Engineer: The target is UPF0225 protein CTY14_00040 from Nitrosomonadales, possibly just one domain of it: MSECPCGSGNAYQACCEQYHLGIAAPNAEALMRSRYSAYVLKLEAYLLTTWHPDTRPADLNLNQDPIKWLGLQVKKYKKIDENHAVVEFVARYKHADNLSGRAERLHETSQFERIHANWYYLNGDHQ

The starting design is a 64-residue minibinder: NLYSLLRYLMIKALLAFFENYSEEEVKKMKEEVKKLPKDEFFKIDFSMAYQTWLVYVEEAKKNQ

How does it sit?

Analyst: All structures and outcomes here are model predictions, untested by experiment. The binder meets the target with helices 1 and 3. In helix 1, S4 hydrogen-bonds to the backbone of target G22 and A24. Binder Y8, I11 and L15 lie against target L21, and Y8 also reaches I23.

In helix 3, M48 rests on target A45, while Q51 packs against target L43 and A45 and hydrogen-bonds to the backbone of E44 and A45. Binder T52 meets target L21, and V55 meets target L41. Binder Y56 leans on target Y12 and hydrogen-bonds to E17.

Engineer: Each trial mutates the best design so far, the parent sequence. What does S to G at position 4 do?

Analyst: Predicted affinity falls. The serine's hydrogen bonds to the target backbone at G22 and A24 disappear, and glycine only grazes G22 and I23. Binder Y56 also slips off target Y12. Losing the hydroxyl is a likely cause, and glycine's flexibility may loosen helix 1 as well. S4 stays.

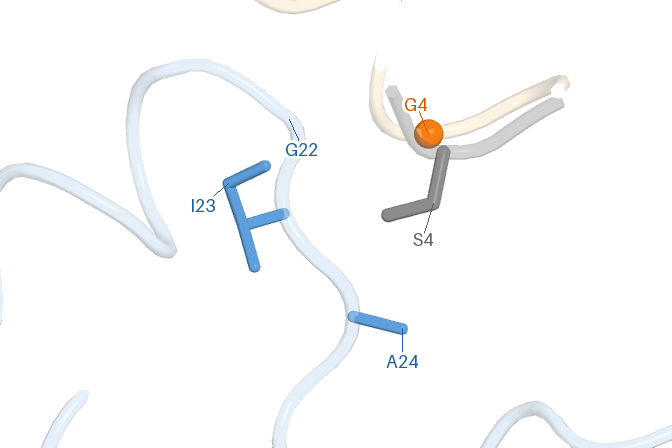
S to G at binder position 4 near target G22, I23 and A24, with the old side chain gray, the new one orange and target residues blue. Dashes in these pictures mark polar contacts in a single prediction; the description keeps to bonds found in a majority of the models.

Engineer: What about Y to R at position 56, in helix 3?

Analyst: That is predicted to be very harmful. Tyrosine lay against target Y12 and hydrogen-bonded to E17, whereas the arginine variant has no reliable placement on the target. Arginine could in principle pair with E17, but a flexible charged chain seems a poor substitute for the ring and its hydroxyl.

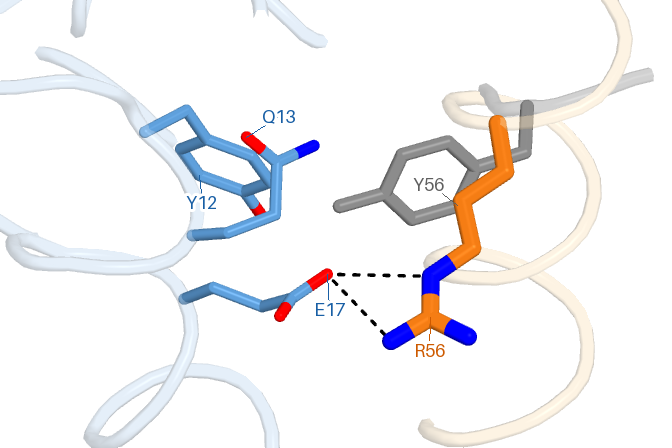
Y to R at binder position 56, with target Y12, Q13 and E17.

Engineer: And N to Q at position 1?

Analyst: The variant is a much poorer predicted binder. This terminal loop asparagine brushed target H116, A117 and N118. Glutamine, one carbon longer, makes no lasting contact, and binder Y56 leaves target Y12. Such faint contacts hardly explain so large a drop.

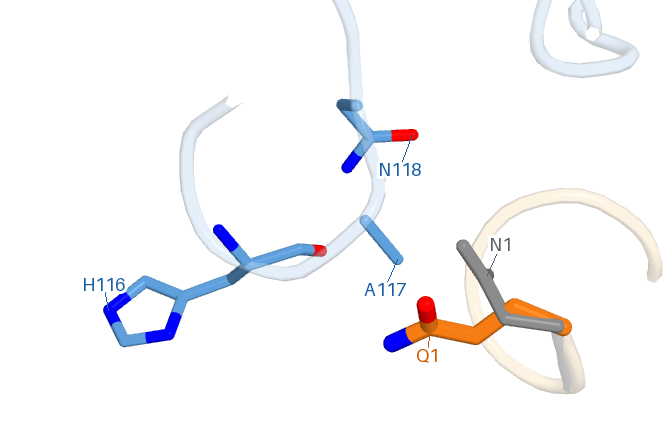
N to Q at binder position 1, beside target H116, A117 and N118.

Engineer: How does N to W at position 1 fare?

Analyst: Predicted affinity falls sharply here too. Tryptophan keeps none of asparagine's light contacts with the target, and binder Y56 again loses target Y12. Both replacements are larger than asparagine, so a short polar residue may fit best, though that is only an inference. N1 remains.

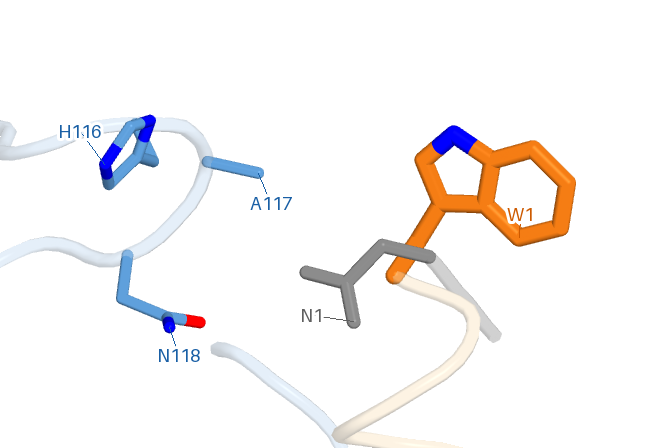
N to W at binder position 1, beside target H116, A117 and N118.

Engineer: What happens with Y to E at position 56?

Analyst: It is predicted to be severely harmful. The tyrosine's contacts with target Y12 and E17 give way to a complex with no dependable arrangement. Glutamate might repel E17, but positive arginine also fares badly, so the missing tyrosine is the simpler explanation. Y56 is retained.

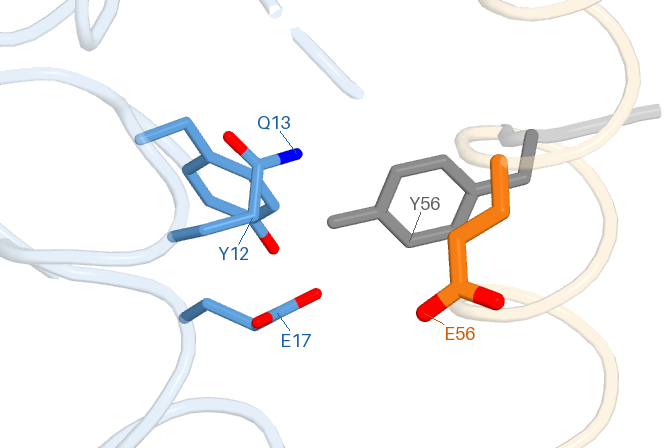
Y to E at binder position 56, with target Y12, Q13 and E17.

Engineer: What of K to E at position 28, in helix 2?

Analyst: This makes a far poorer predicted binder. The lysine had no stable contact with the target, yet with glutamate the binder's position becomes uncertain. The contacts offer no explanation. Reversing the charge in an already glutamate-rich stretch might unsettle the binder itself. K28 stays.

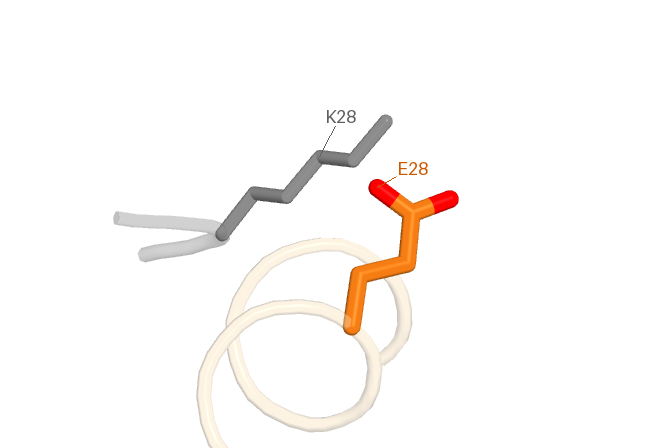
K to E at binder position 28, laid onto the earlier design's pose, with no target residue close enough to draw.

Engineer: How about Q to E at position 51, in helix 3?

Analyst: Predicted affinity rises. Glutamate keeps glutamine's packing on target L43 and A45 and its hydrogen bonds to the backbone of E44 and A45, and adds packing against E44. Binder M48 now also reaches target Y46 and T49, although Y56 loses target Y12.

A carboxylate is a strong acceptor for backbone NH groups, which may explain why it suits this spot despite the acidic target E44. The mutation joins the parent sequence.

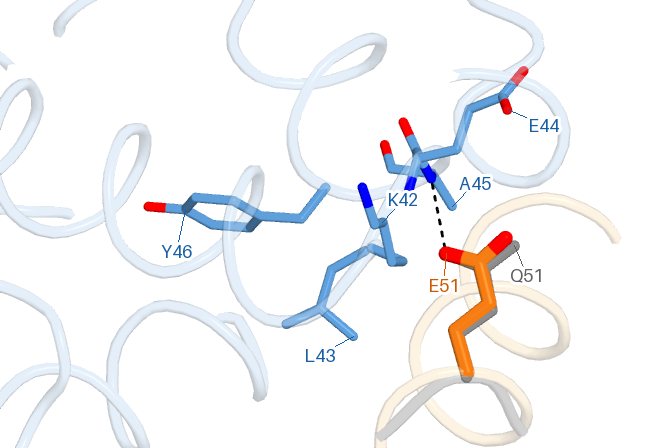
Q to E at binder position 51, with target K42, L43, E44, A45 and Y46.

Engineer: What does T to V at position 52 change?

Analyst: It is predicted to be harmless, with no clear gain. Threonine sat against target L21, and valine touches both L21 and L43. The two have nearly the same branched shape, which seems to matter more here than the hydroxyl. The parent sequence keeps T52.

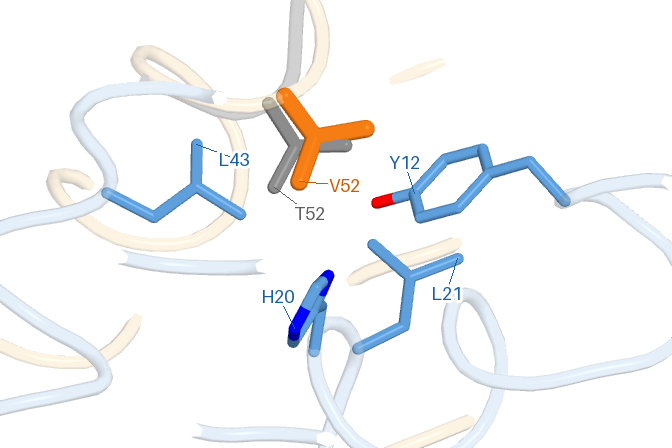
T to V at binder position 52, with target Y12, H20, L21 and L43.

Engineer: And M to N at position 48?

Analyst: Predicted affinity falls steeply. Methionine spread across target A45, Y46 and T49, but the asparagine variant settles into no convincing pose. A short polar side chain probably cannot cover the surface that a long, flexible, nonpolar one does.

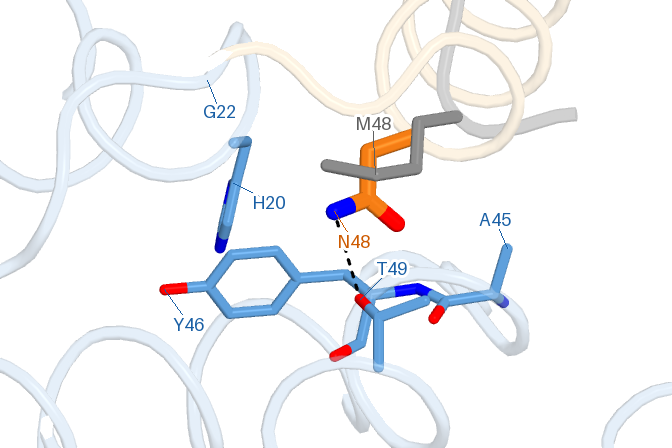
M to N at binder position 48, with target H20, G22, A45, Y46 and T49.

Engineer: What follows from I to Y at position 44, also in helix 3?

Analyst: The mutation is predicted to be strongly harmful. Isoleucine only skimmed target A45 and T49. Tyrosine packs against T49, while binder L15 comes away from target L21. The bulky ring may disturb how the helices sit, outweighing its closer contact. I44 stays.

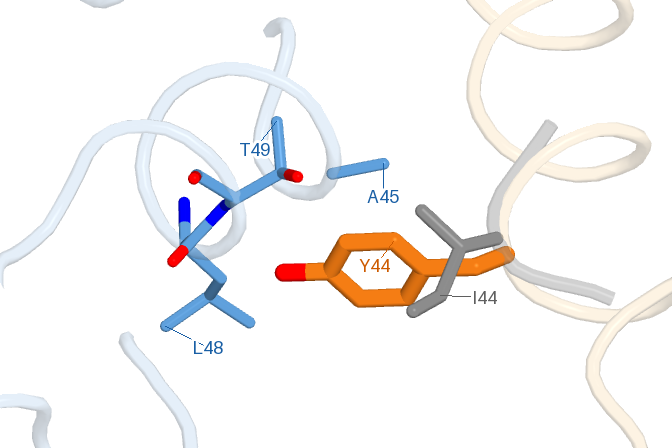
I to Y at binder position 44, near target A45, L48 and T49.

Engineer: What about E to S at position 40, in the loop before helix 3?

Analyst: The variant is a better predicted binder. Neither glutamate nor serine holds a contact with the target. Elsewhere, binder R7 gains packing on target G22, and L15 loses target L21. The benefit is presumably indirect, through loop shape or reduced negative charge, but the contacts do not settle it. S40 is carried forward alongside E51.

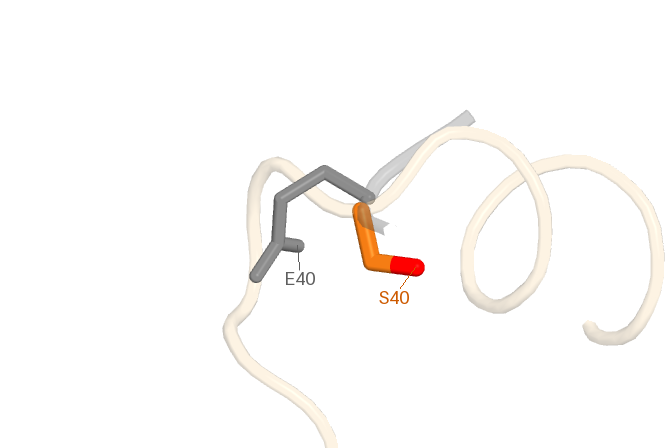
E to S at binder position 40, with no target residue near enough to draw.

Engineer: How does M to Q at position 48 turn out?

Analyst: Predicted affinity falls. In the current parent sequence, methionine lies on target A45 and T49. Glutamine instead packs against target H20 and Y46 and hydrogen-bonds to the H20 backbone. Binder R7 also loses its packing on target G22 and a hydrogen bond it had made to T49. Both amides do worse than methionine, suggesting that nonpolar coverage is worth more here than a new hydrogen bond. M48 remains.

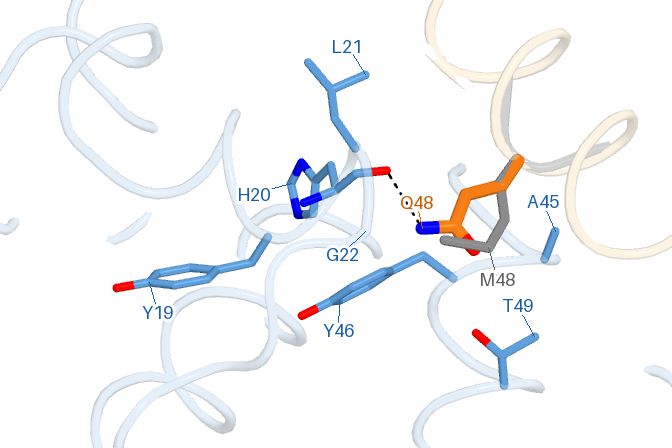
M to Q at binder position 48, with target Y19, H20, L21, G22, A45, Y46 and T49.

Engineer: And I to V at position 44?

Analyst: Predicted affinity is essentially unchanged. Valine grazes target T49 just as isoleucine does. It is slightly smaller but still branched and nonpolar, which appears sufficient. The parent sequence does not change.

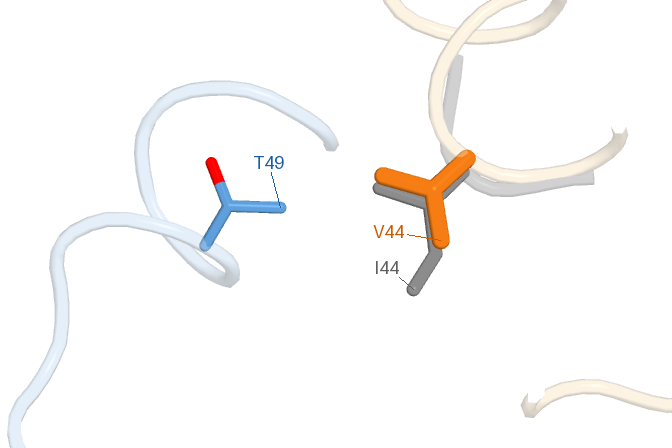
I to V at binder position 44, near target T49.

Engineer: What does Y to I at position 3, in helix 1, do?

Analyst: It is predicted to be harmless. Tyrosine made only glancing contact with target N118, and isoleucine has no steady partner. Binder R7 loses its hydrogen bond to target T49, and M48 its packing there, without evident cost. The ring seems dispensable, but with nothing gained, Y3 stays.

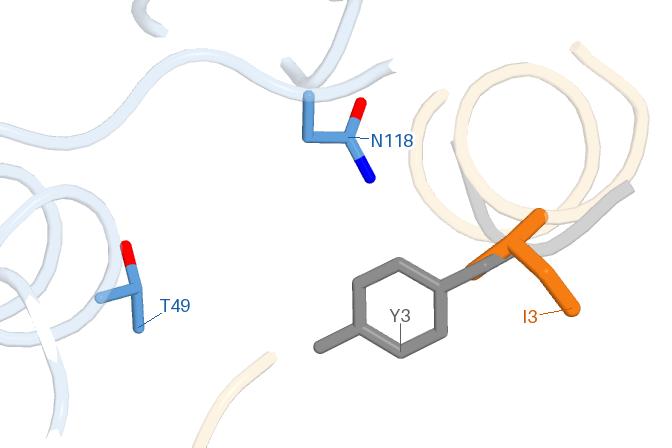
Y to I at binder position 3, with target T49 and N118.

Engineer: What about I to S at position 44?

Analyst: That gives a poorer predicted binder. Serine brushes target T49 as isoleucine did, and binder R7 loses its hydrogen bond to T49. That bond also vanishes in the harmless position 3 mutation, so it is a weak explanation. With valine tolerated and both serine and tyrosine unfavorable, position 44 seems to need a moderately sized nonpolar residue, perhaps to support the binder's fold. I44 is kept.

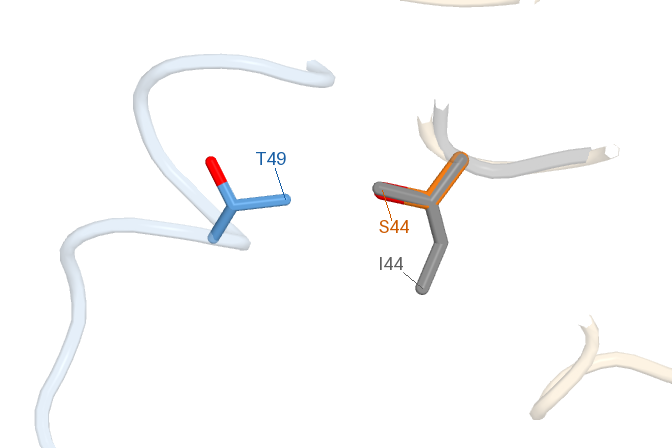
I to S at binder position 44, near target T49.

Engineer: How does R to Q at position 7, in helix 1, compare?

Analyst: Predicted affinity holds about level. Arginine packed on target G22 and hydrogen-bonded to T49, and glutamine keeps only the packing. Neither that bond nor the positive charge appears essential. R7 stays in the parent sequence.

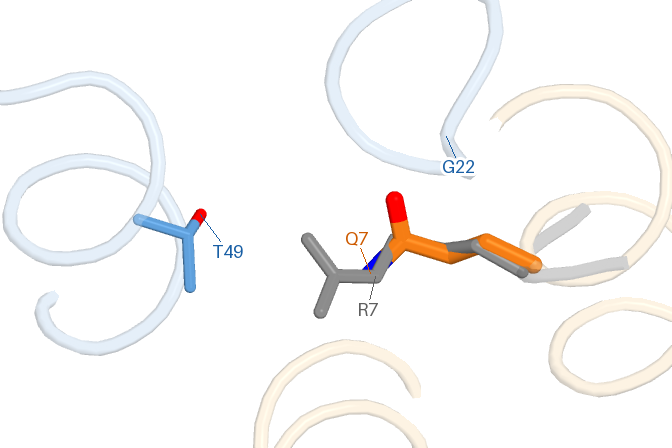
R to Q at binder position 7, with target G22 and T49.

Engineer: And I to A at position 11, in the same helix?

Analyst: This is predicted to be harmful. Alanine still touches target L21, as isoleucine did, but the surrounding contacts shift. Binder Y8 gains target Q18, and K12 packs on target L21 and forms a salt bridge with E17. Meanwhile, binder N1 loses a hydrogen bond to target N118, and R7 loses target G22 and T49. The smaller side chain probably lets helix 1 settle differently, and the new contacts do not compensate. I11 remains.

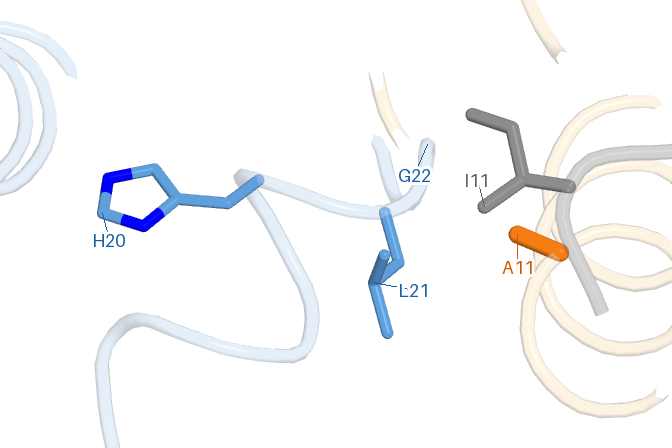
I to A at binder position 11, with target H20, L21 and G22.

Engineer: Which design comes out best overall?

Analyst: The one carrying Q to E at position 51 and E to S at position 40. It is a far better predicted binder than the start, with a confidently modelled interface: NLYSLLRYLMIKALLAFFENYSEEEVKKMKEEVKKLPKDSFFKIDFSMAYETWLVYVEEAKKNQ

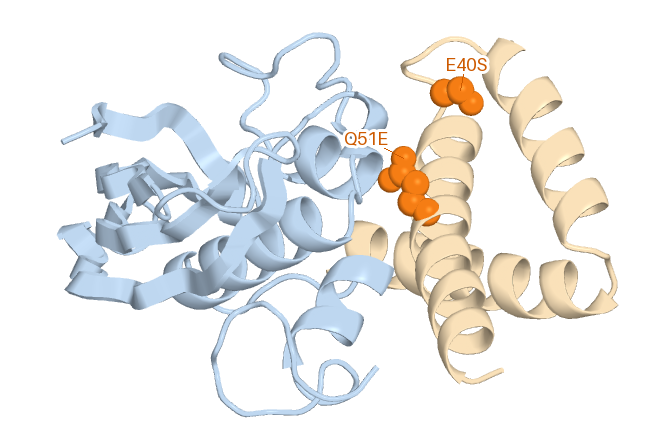
The final complex, with the target pale blue, the binder pale orange and side chains that differ from the start as orange spheres.

Engineer: So what does this target want from a binder?

Analyst: The predictions favor a mostly nonpolar cover over target L21, supplied by binder Y8, I11 and T52. Isoleucine beats alanine at 11, and valine serves as well as threonine at 52. In helix 3, they favor glutamate at 51 for the backbone of target E44 and A45, methionine at 48 over target A45 and T49, and tyrosine at 56 for target E17. Binder V55 meets target L41 and E59 meets target M1, though neither is varied, nor is Y8.

Around that core, the predictions prefer asparagine at 1, near target N118, serine at 4 and 40, and isoleucine or valine at 44. Positions 3 and 7 tolerate the replacements tried. They disfavor glutamine or tryptophan at 1, glycine at 4, glutamate at 28, tyrosine or serine at 44, amides at 48 and charged residues at 56. Extra contacts alone do not ensure higher predicted affinity, and residues away from the interface can shift it either way.